Mutations in a minibinder against an HTH cro/C1-type domain-containing protein

Target, an HTH cro/C1-type domain-containing protein: MAVKNKIKELRVQHEITQIQMAKDLQVTRQTIVAIENNHYNPSLELALKIAHYFNLKMEDIFTLE

Starting binder: SERRDEARQEVLNLLFELEERADRLKQAGLNDPELKAVEDELDRLFGEFFAIDDRIPEEDKEAAFEAAFQRNRARFQRIRERLRRLEERAAR

Predicted structure:
Amino acid sequence: MAVKNKIKELRVQHEITQIQMAKDLQVTRQTIVAIENNHYNPSLELALKIAHYFNLKMEDIFTLE
Amino acid sequence: SERRDEARQEVLNLLFELEERADRLKQAGLNDPELKAVEDELDRLFGEFFAIDDRIPEEDKEAAFEAAFQRNRARFQRIRERLRRLEERAAR
């Protein structure tokens, strides 16, 4: 089971830095780096916060492959 | 997964714990060159372990993570000790 996401793409499209997104979500920059590059899956809570952050549904951002 | 993911998960958990400790000091306003040095060393360690994820075949990842952790054991110990000292100073 592998979760993929579009977070890097969305972040760049909104012109948000990794640092700013990390501050906004109260996580470290390396957490954003790891998640957007698929090195680490977010917790359910963080995934929901990311969805709200971009004003999107979970399935618009995350997929199971 | 079971035992195949254990080394990888343990190393990543350790890296994130250390990163969170450094970040708390930074957010508390600690302006210390030693904190910057710790942050830089953590960035290098993250890079090394992420490269294993990117380049090493899945069946070899556990052994590669274990080997890389052993090569970097002294660096992890130094970072832990430096963070402990910085945390003690910040608590004053």

All structures and effects on binding described here are computed predictions, not measurements.

1. The first mutant has phenylalanine in place of the binder's Leu12 and glutamate in place of Asp23, and it ranks worse than the starting design. Both positions lie on helix 1, where Leu12 only grazes target His39 and Asp23 rests against target Thr28. The mutant has no reliable modelled pose, and the effects of the two larger side chains cannot be separated.

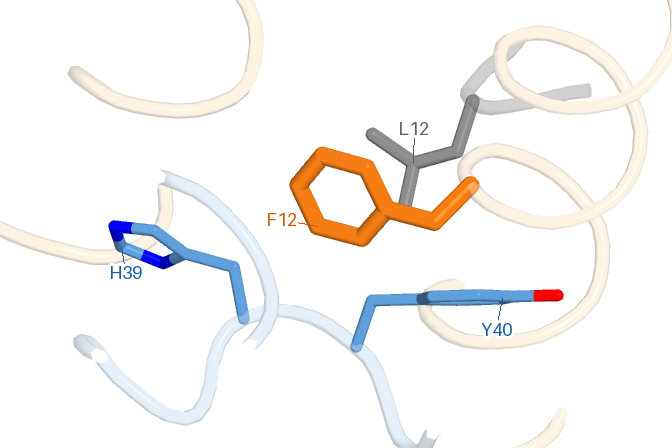
Phenylalanine in place of Leu12 near target His39 and Tyr40, with the old side chain gray, the new one orange and the target's residues blue. The close-ups each come from a single predicted structure, whose polar contacts are dashed; the text follows the consensus of the predictions, so the two can differ.

2. Leucine in place of Phe50, on helix 2, leaves predicted binding about the same, so the starting design remains the current lead. Phe50 lies against target Ala34 and His39. A smaller hydrophobic side chain may do a similar job, though the mutant's placement is too uncertain to confirm it.

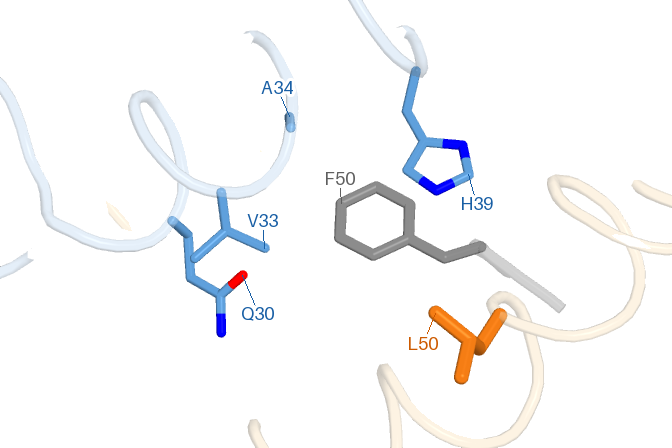
Leucine in place of Phe50, overlaid on the earlier design's pose, with target Gln30, Val33, Ala34 and His39.

3. With isoleucine in place of Leu12, the design comes out behind in the prediction. The mutation moves the side chain's branch closer to the backbone and adds no reach toward target His39, which leucine scarcely meets. No dependable pose emerges to explain the loss.

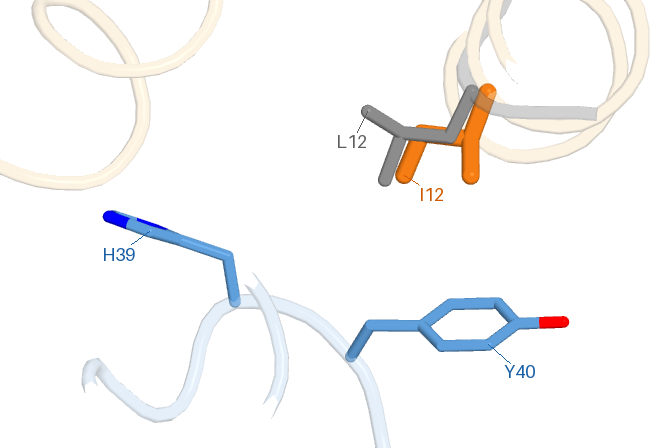
Isoleucine in place of Leu12, overlaid on the earlier design's pose, with target His39 and Tyr40.

4. Aspartate in place of Glu19, together with arginine in place of Glu59, is predicted to boost binding, and this mutant becomes the current lead. On helix 1, Asp19 keeps glutamate's packing against target Thr28 and Gln30 and adds a hydrogen bond to Thr28. The shorter side chain seems to put its carboxylate at a suitable distance from the threonine. Position 59, on helix 3, has no lasting target contact in either form, but its charge reversal could also contribute.

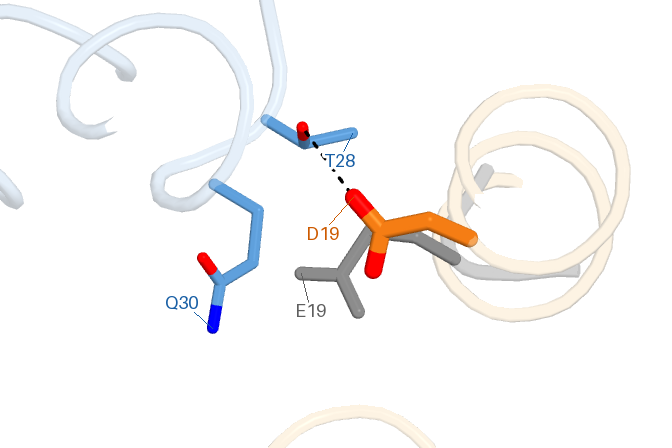
Aspartate in place of Glu19, with target Thr28 and Gln30.

5. A mutant with alanine in place of Gly47 and leucine in place of Arg75 ranks better, and both mutations are carried forward. Neither position, on helices 2 and 3 respectively, makes steady contact with the target before or after, so contacts do not explain the gain. Alanine favors a helix more than glycine does and may steady helix 2, but it is not tested alone.

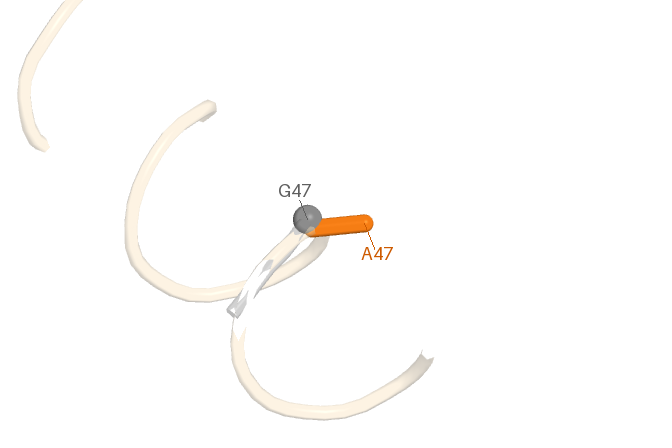
Alanine in place of Gly47, with no target residue close enough to be drawn.

6. Arginine in place of Phe50 is predicted to impair binding severely. In the current lead, the ring packs against target Ala34 and His39, whereas the mutant finds no convincing pose. A flexible, charged side chain is probably a poor match for a patch that includes alanine's methyl group.

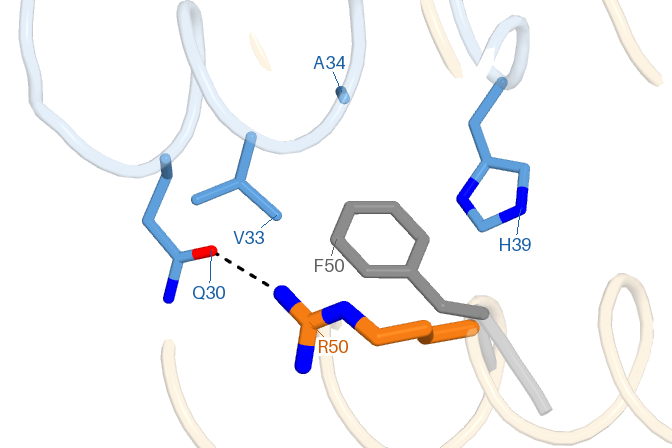
Arginine in place of Phe50, with target Gln30, Val33, Ala34 and His39.

7. Serine in place of Asp19 and leucine in place of Asp43 put the design far behind in the prediction. Asp19 hydrogen-bonds to target Thr28, while Asp43, on helix 2, forms a salt bridge with target Arg29 and a hydrogen bond to Gln30. The mutant cannot be placed with confidence. Removing both carboxylates plausibly leaves this polar region short of partners, though either mutation could account for most of the loss.

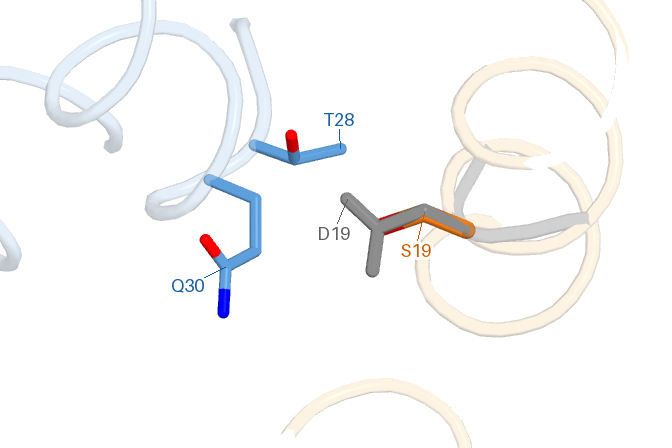
Serine in place of Asp19, overlaid on the earlier design's pose, with target Thr28 and Gln30.

8. Combining alanine in place of Glu10 with arginine in place of Phe50 gives a mutant that ranks far worse. Glu10, on helix 1, has no steady partner on the target, and the mutant's pose is unreliable. Since Arg50 alone causes a large drop, losing the ring's packing on target Ala34 and His39 is the likelier cause.

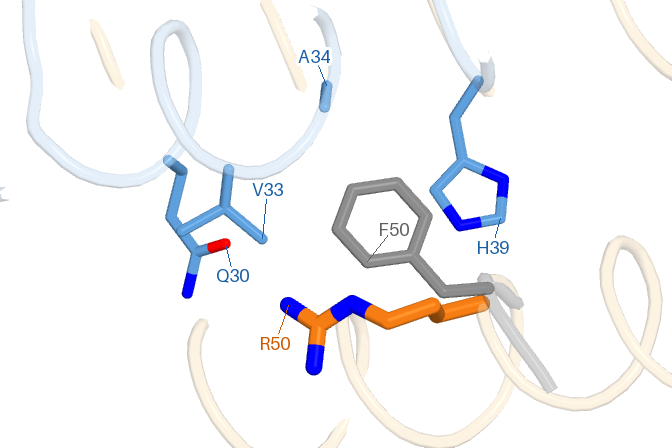
Arginine in place of Phe50, overlaid on the earlier design's pose, with target Gln30, Val33, Ala34 and His39.

9. Serine in place of Asp53, on helix 2, is predicted to diminish binding greatly. Aspartate hydrogen-bonds to target His39, while serine merely rests against it. The binder's Asp54 picks up a hydrogen bond to His39, but its Arg8, on helix 1, loses one to that residue's backbone. Asp53 may therefore help organize the contacts around this target loop.

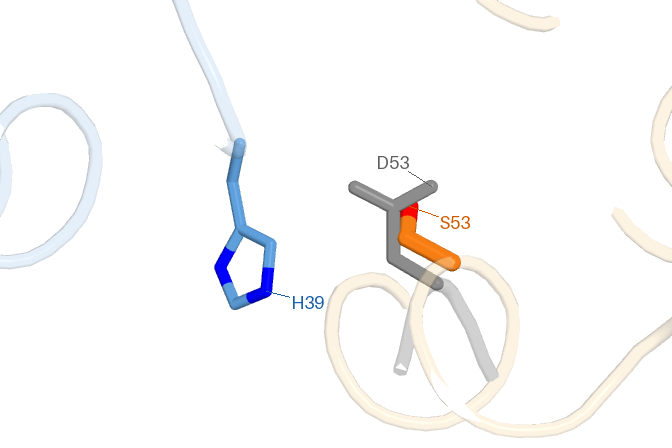
Serine in place of Asp53, with target His39.

10. With isoleucine in place of Phe16, on helix 1, the mutant comes out ahead in the prediction and becomes the current lead. Phenylalanine packs against target Ala34 and Tyr40, and isoleucine against Thr31 and Tyr40. The smaller hydrophobic side chain may let the helix sit more comfortably. The binder's Asp43 loses its salt bridge with target Arg29, which suggests that this pairing is dispensable.

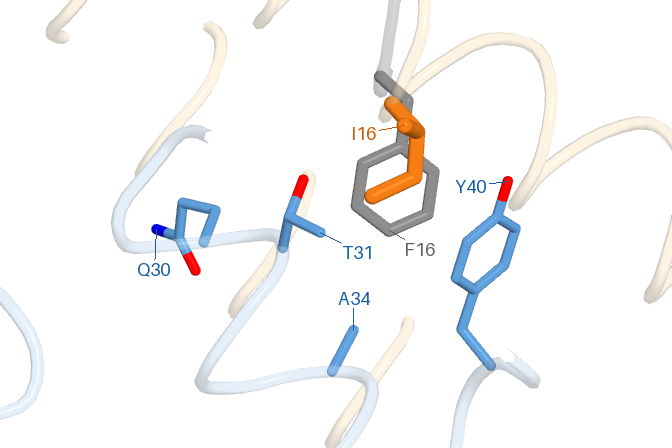
Isoleucine in place of Phe16, with target Gln30, Thr31, Ala34 and Tyr40.

11. Serine in place of Phe46 and tyrosine in place of Phe50, both on helix 2, rank far worse than the current lead. Phe46 lies against target Gln30, but serine makes no lasting contact. The binder adopts a different pose, with position 50 moving from target Val33, Ala34 and His39 to Thr31, Ala34 and Tyr40. The lost ring, the added hydroxyl or both could be responsible.

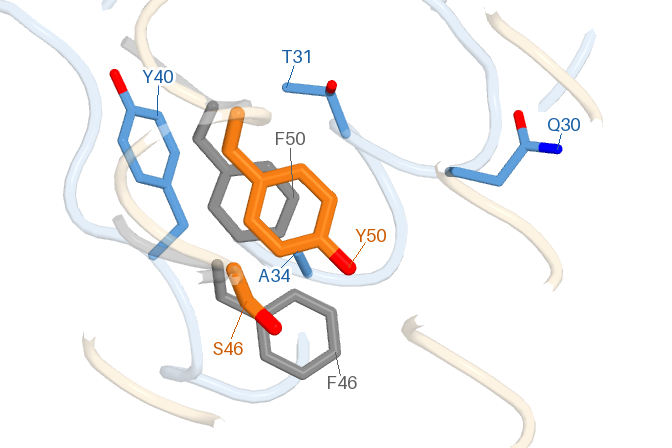
Tyrosine in place of Phe50 and serine in place of Phe46, with the old binder overlaid on the new pose and target Gln30, Thr31, Ala34 and Tyr40 drawn.

12. Phenylalanine in place of Leu12, now on its own, is predicted to improve binding and is carried forward. Where leucine only brushes target His39, the larger ring packs against it, and the binder's Arg8 gains a hydrogen bond to the backbone of target Asn38. An aromatic face seems to suit the histidine ring. The same mutation was part of the lower-ranked first mutant, so either Glu23 or the earlier background may have masked its benefit.

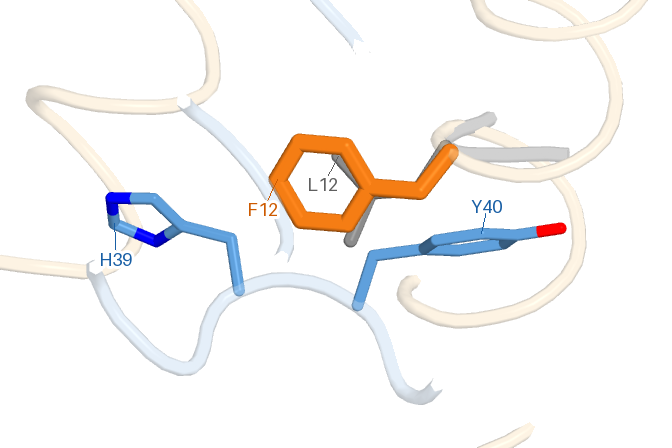
Phenylalanine in place of Leu12, with target His39 and Tyr40.

13. Arginine in place of Phe50, made in the current lead, falls far behind in the prediction. It trades packing on target Val33, Ala34 and His39 for a hydrogen bond to Gln30. The binder's Arg8 also loses its bonds to the backbone of target Asn38 and His39. The new polar contact appears to be poor compensation for uncovering the hydrophobic patch.

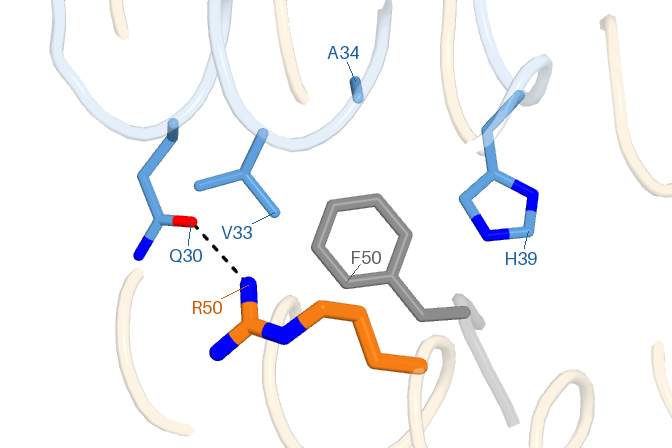
Arginine in place of Phe50, with target Gln30, Val33, Ala34 and His39.

14. The mutant with tyrosine in place of Phe46 ranks worse. Both rings pack against target Gln30, but the added hydroxyl gains no hydrogen bond to the target, and the binder's Asp19 stops packing on Gln30. The extra polar group may disturb the fit around this glutamine.

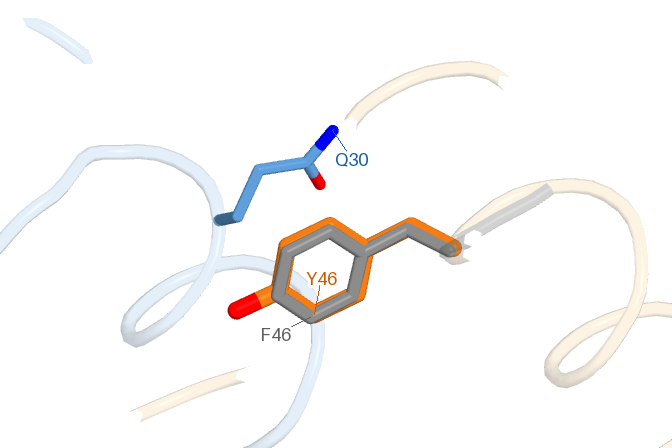
Tyrosine in place of Phe46, with target Gln30.

15. Serine in place of Asp53, in the current lead, is predicted to impair binding sharply. This time serine keeps both the hydrogen bond and the packing with target His39, and the binder's Asn13 gains contact with target Tyr40. However, binder Arg8 loses its bond to the His39 backbone, Asp19 its packing on target Gln30, and Asp43 its bond to Gln30. A hydrogen bond from position 53 is apparently not enough, and aspartate's charge may help hold Arg8 in place.

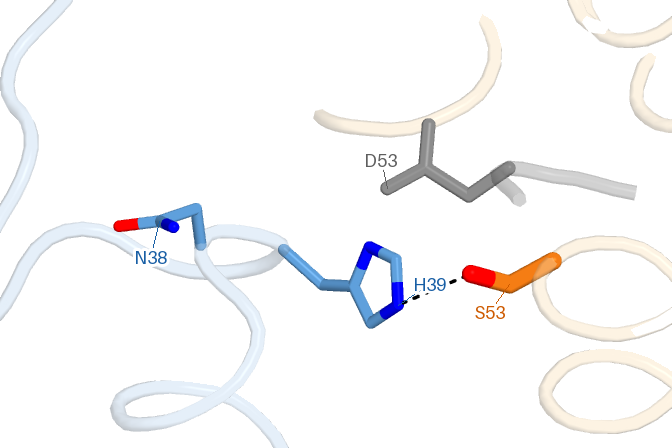
Serine in place of Asp53, with target Asn38 and His39.

16. Arginine in place of Phe50 with methionine in place of Lys61 ranks far worse. Of the ring's target partners, arginine keeps only Val33. The binder's Ile16 now reaches target Ala34, but Arg8 loses its backbone bonds to Asn38 and His39. Position 61, on helix 3, has no steady target contact either way, so the loss probably comes from Arg50.

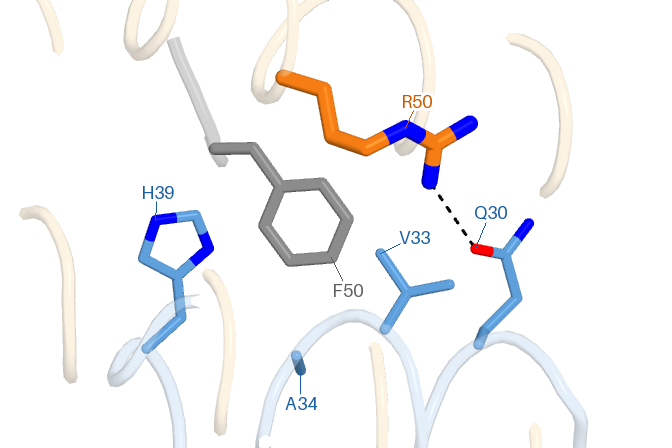
Arginine in place of Phe50, with target Gln30, Val33, Ala34 and His39.

17. Alanine in place of Glu10 and serine in place of Asp53 are together predicted to diminish binding substantially. Position 10 makes no lasting target contact in either form. Ser53 hydrogen-bonds to target His39 without packing against it, while binder Arg8 loses its bond to the His39 backbone and Asp19 its packing on target Gln30. The resemblance to Ser53 alone points to that mutation as the cause.

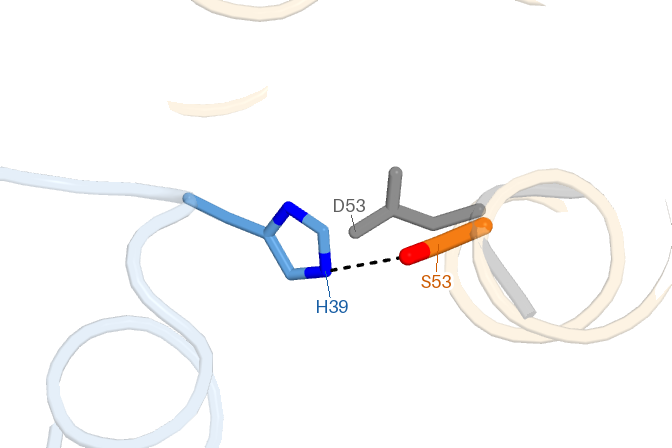
Serine in place of Asp53, with the old binder overlaid on the new pose and target His39 drawn.

18. With arginine in place of Phe50 and serine in place of Asp53, the design comes out far behind in the prediction. Arg50 gives up the ring's packing for a hydrogen bond to target Gln30, and Ser53 keeps its contacts with target His39. The binder's Arg8 loses its hold on the backbone of Asn38 and His39. Each mutation causes a large drop alone, and neither appears to offset the other.

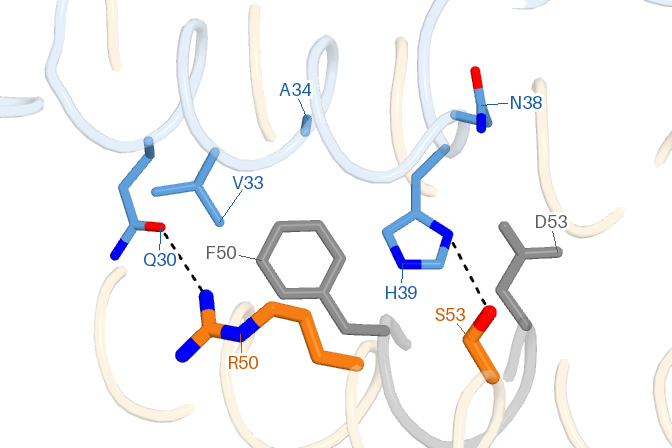
Arginine in place of Phe50 and serine in place of Asp53, with target Gln30, Val33, Ala34, Asn38 and His39.

The best design overall is mutant 12, which carries Phe12, Ile16, Asp19, Ala47, Arg59 and Leu75. It ranks far better than the starting design, and its interface is predicted with confidence.

Final binder: SERRDEARQEVFNLLIELDERADRLKQAGLNDPELKAVEDELDRLFAEFFAIDDRIPERDKEAAFEAAFQRNRALFQRIRERLRRLEERAAR

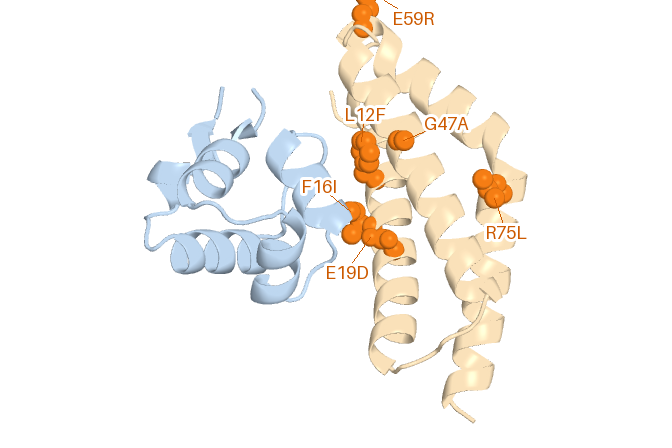
The final complex, with the target pale blue, the binder pale orange and the side chains that differ from the start as orange spheres.

The predictions favor a binder whose first two helices surround target His39 and cover the neighboring target helix. Around His39, they favor an aromatic ring at binder position 12, aspartate at 53, and Arg8 bonding to the backbone of target Asn38 and His39. The Arg8 bond to His39 disappears in every mutant with serine at 53.

In the middle, the predictions favor hydrophobic side chains: Phe50 over target Val33, Ala34 and His39, and the more compact Ile16 against target Thr31 and Tyr40. Leucine at 50 ranks about the same in the starting design, though with an uncertain pose. At the polar end, the preferred arrangement has binder Asp19 bonding to target Thr28, Asp23 resting on Thr28, and Asp43 and Phe46 meeting target Gln30.

The mutations to avoid, by these predictions, are above all arginine at 50 and serine at 53, along with the paired removal of Asp19 and Asp43 or of Phe46 and Phe50. Tyrosine at 46 and isoleucine at 12 carry smaller predicted costs.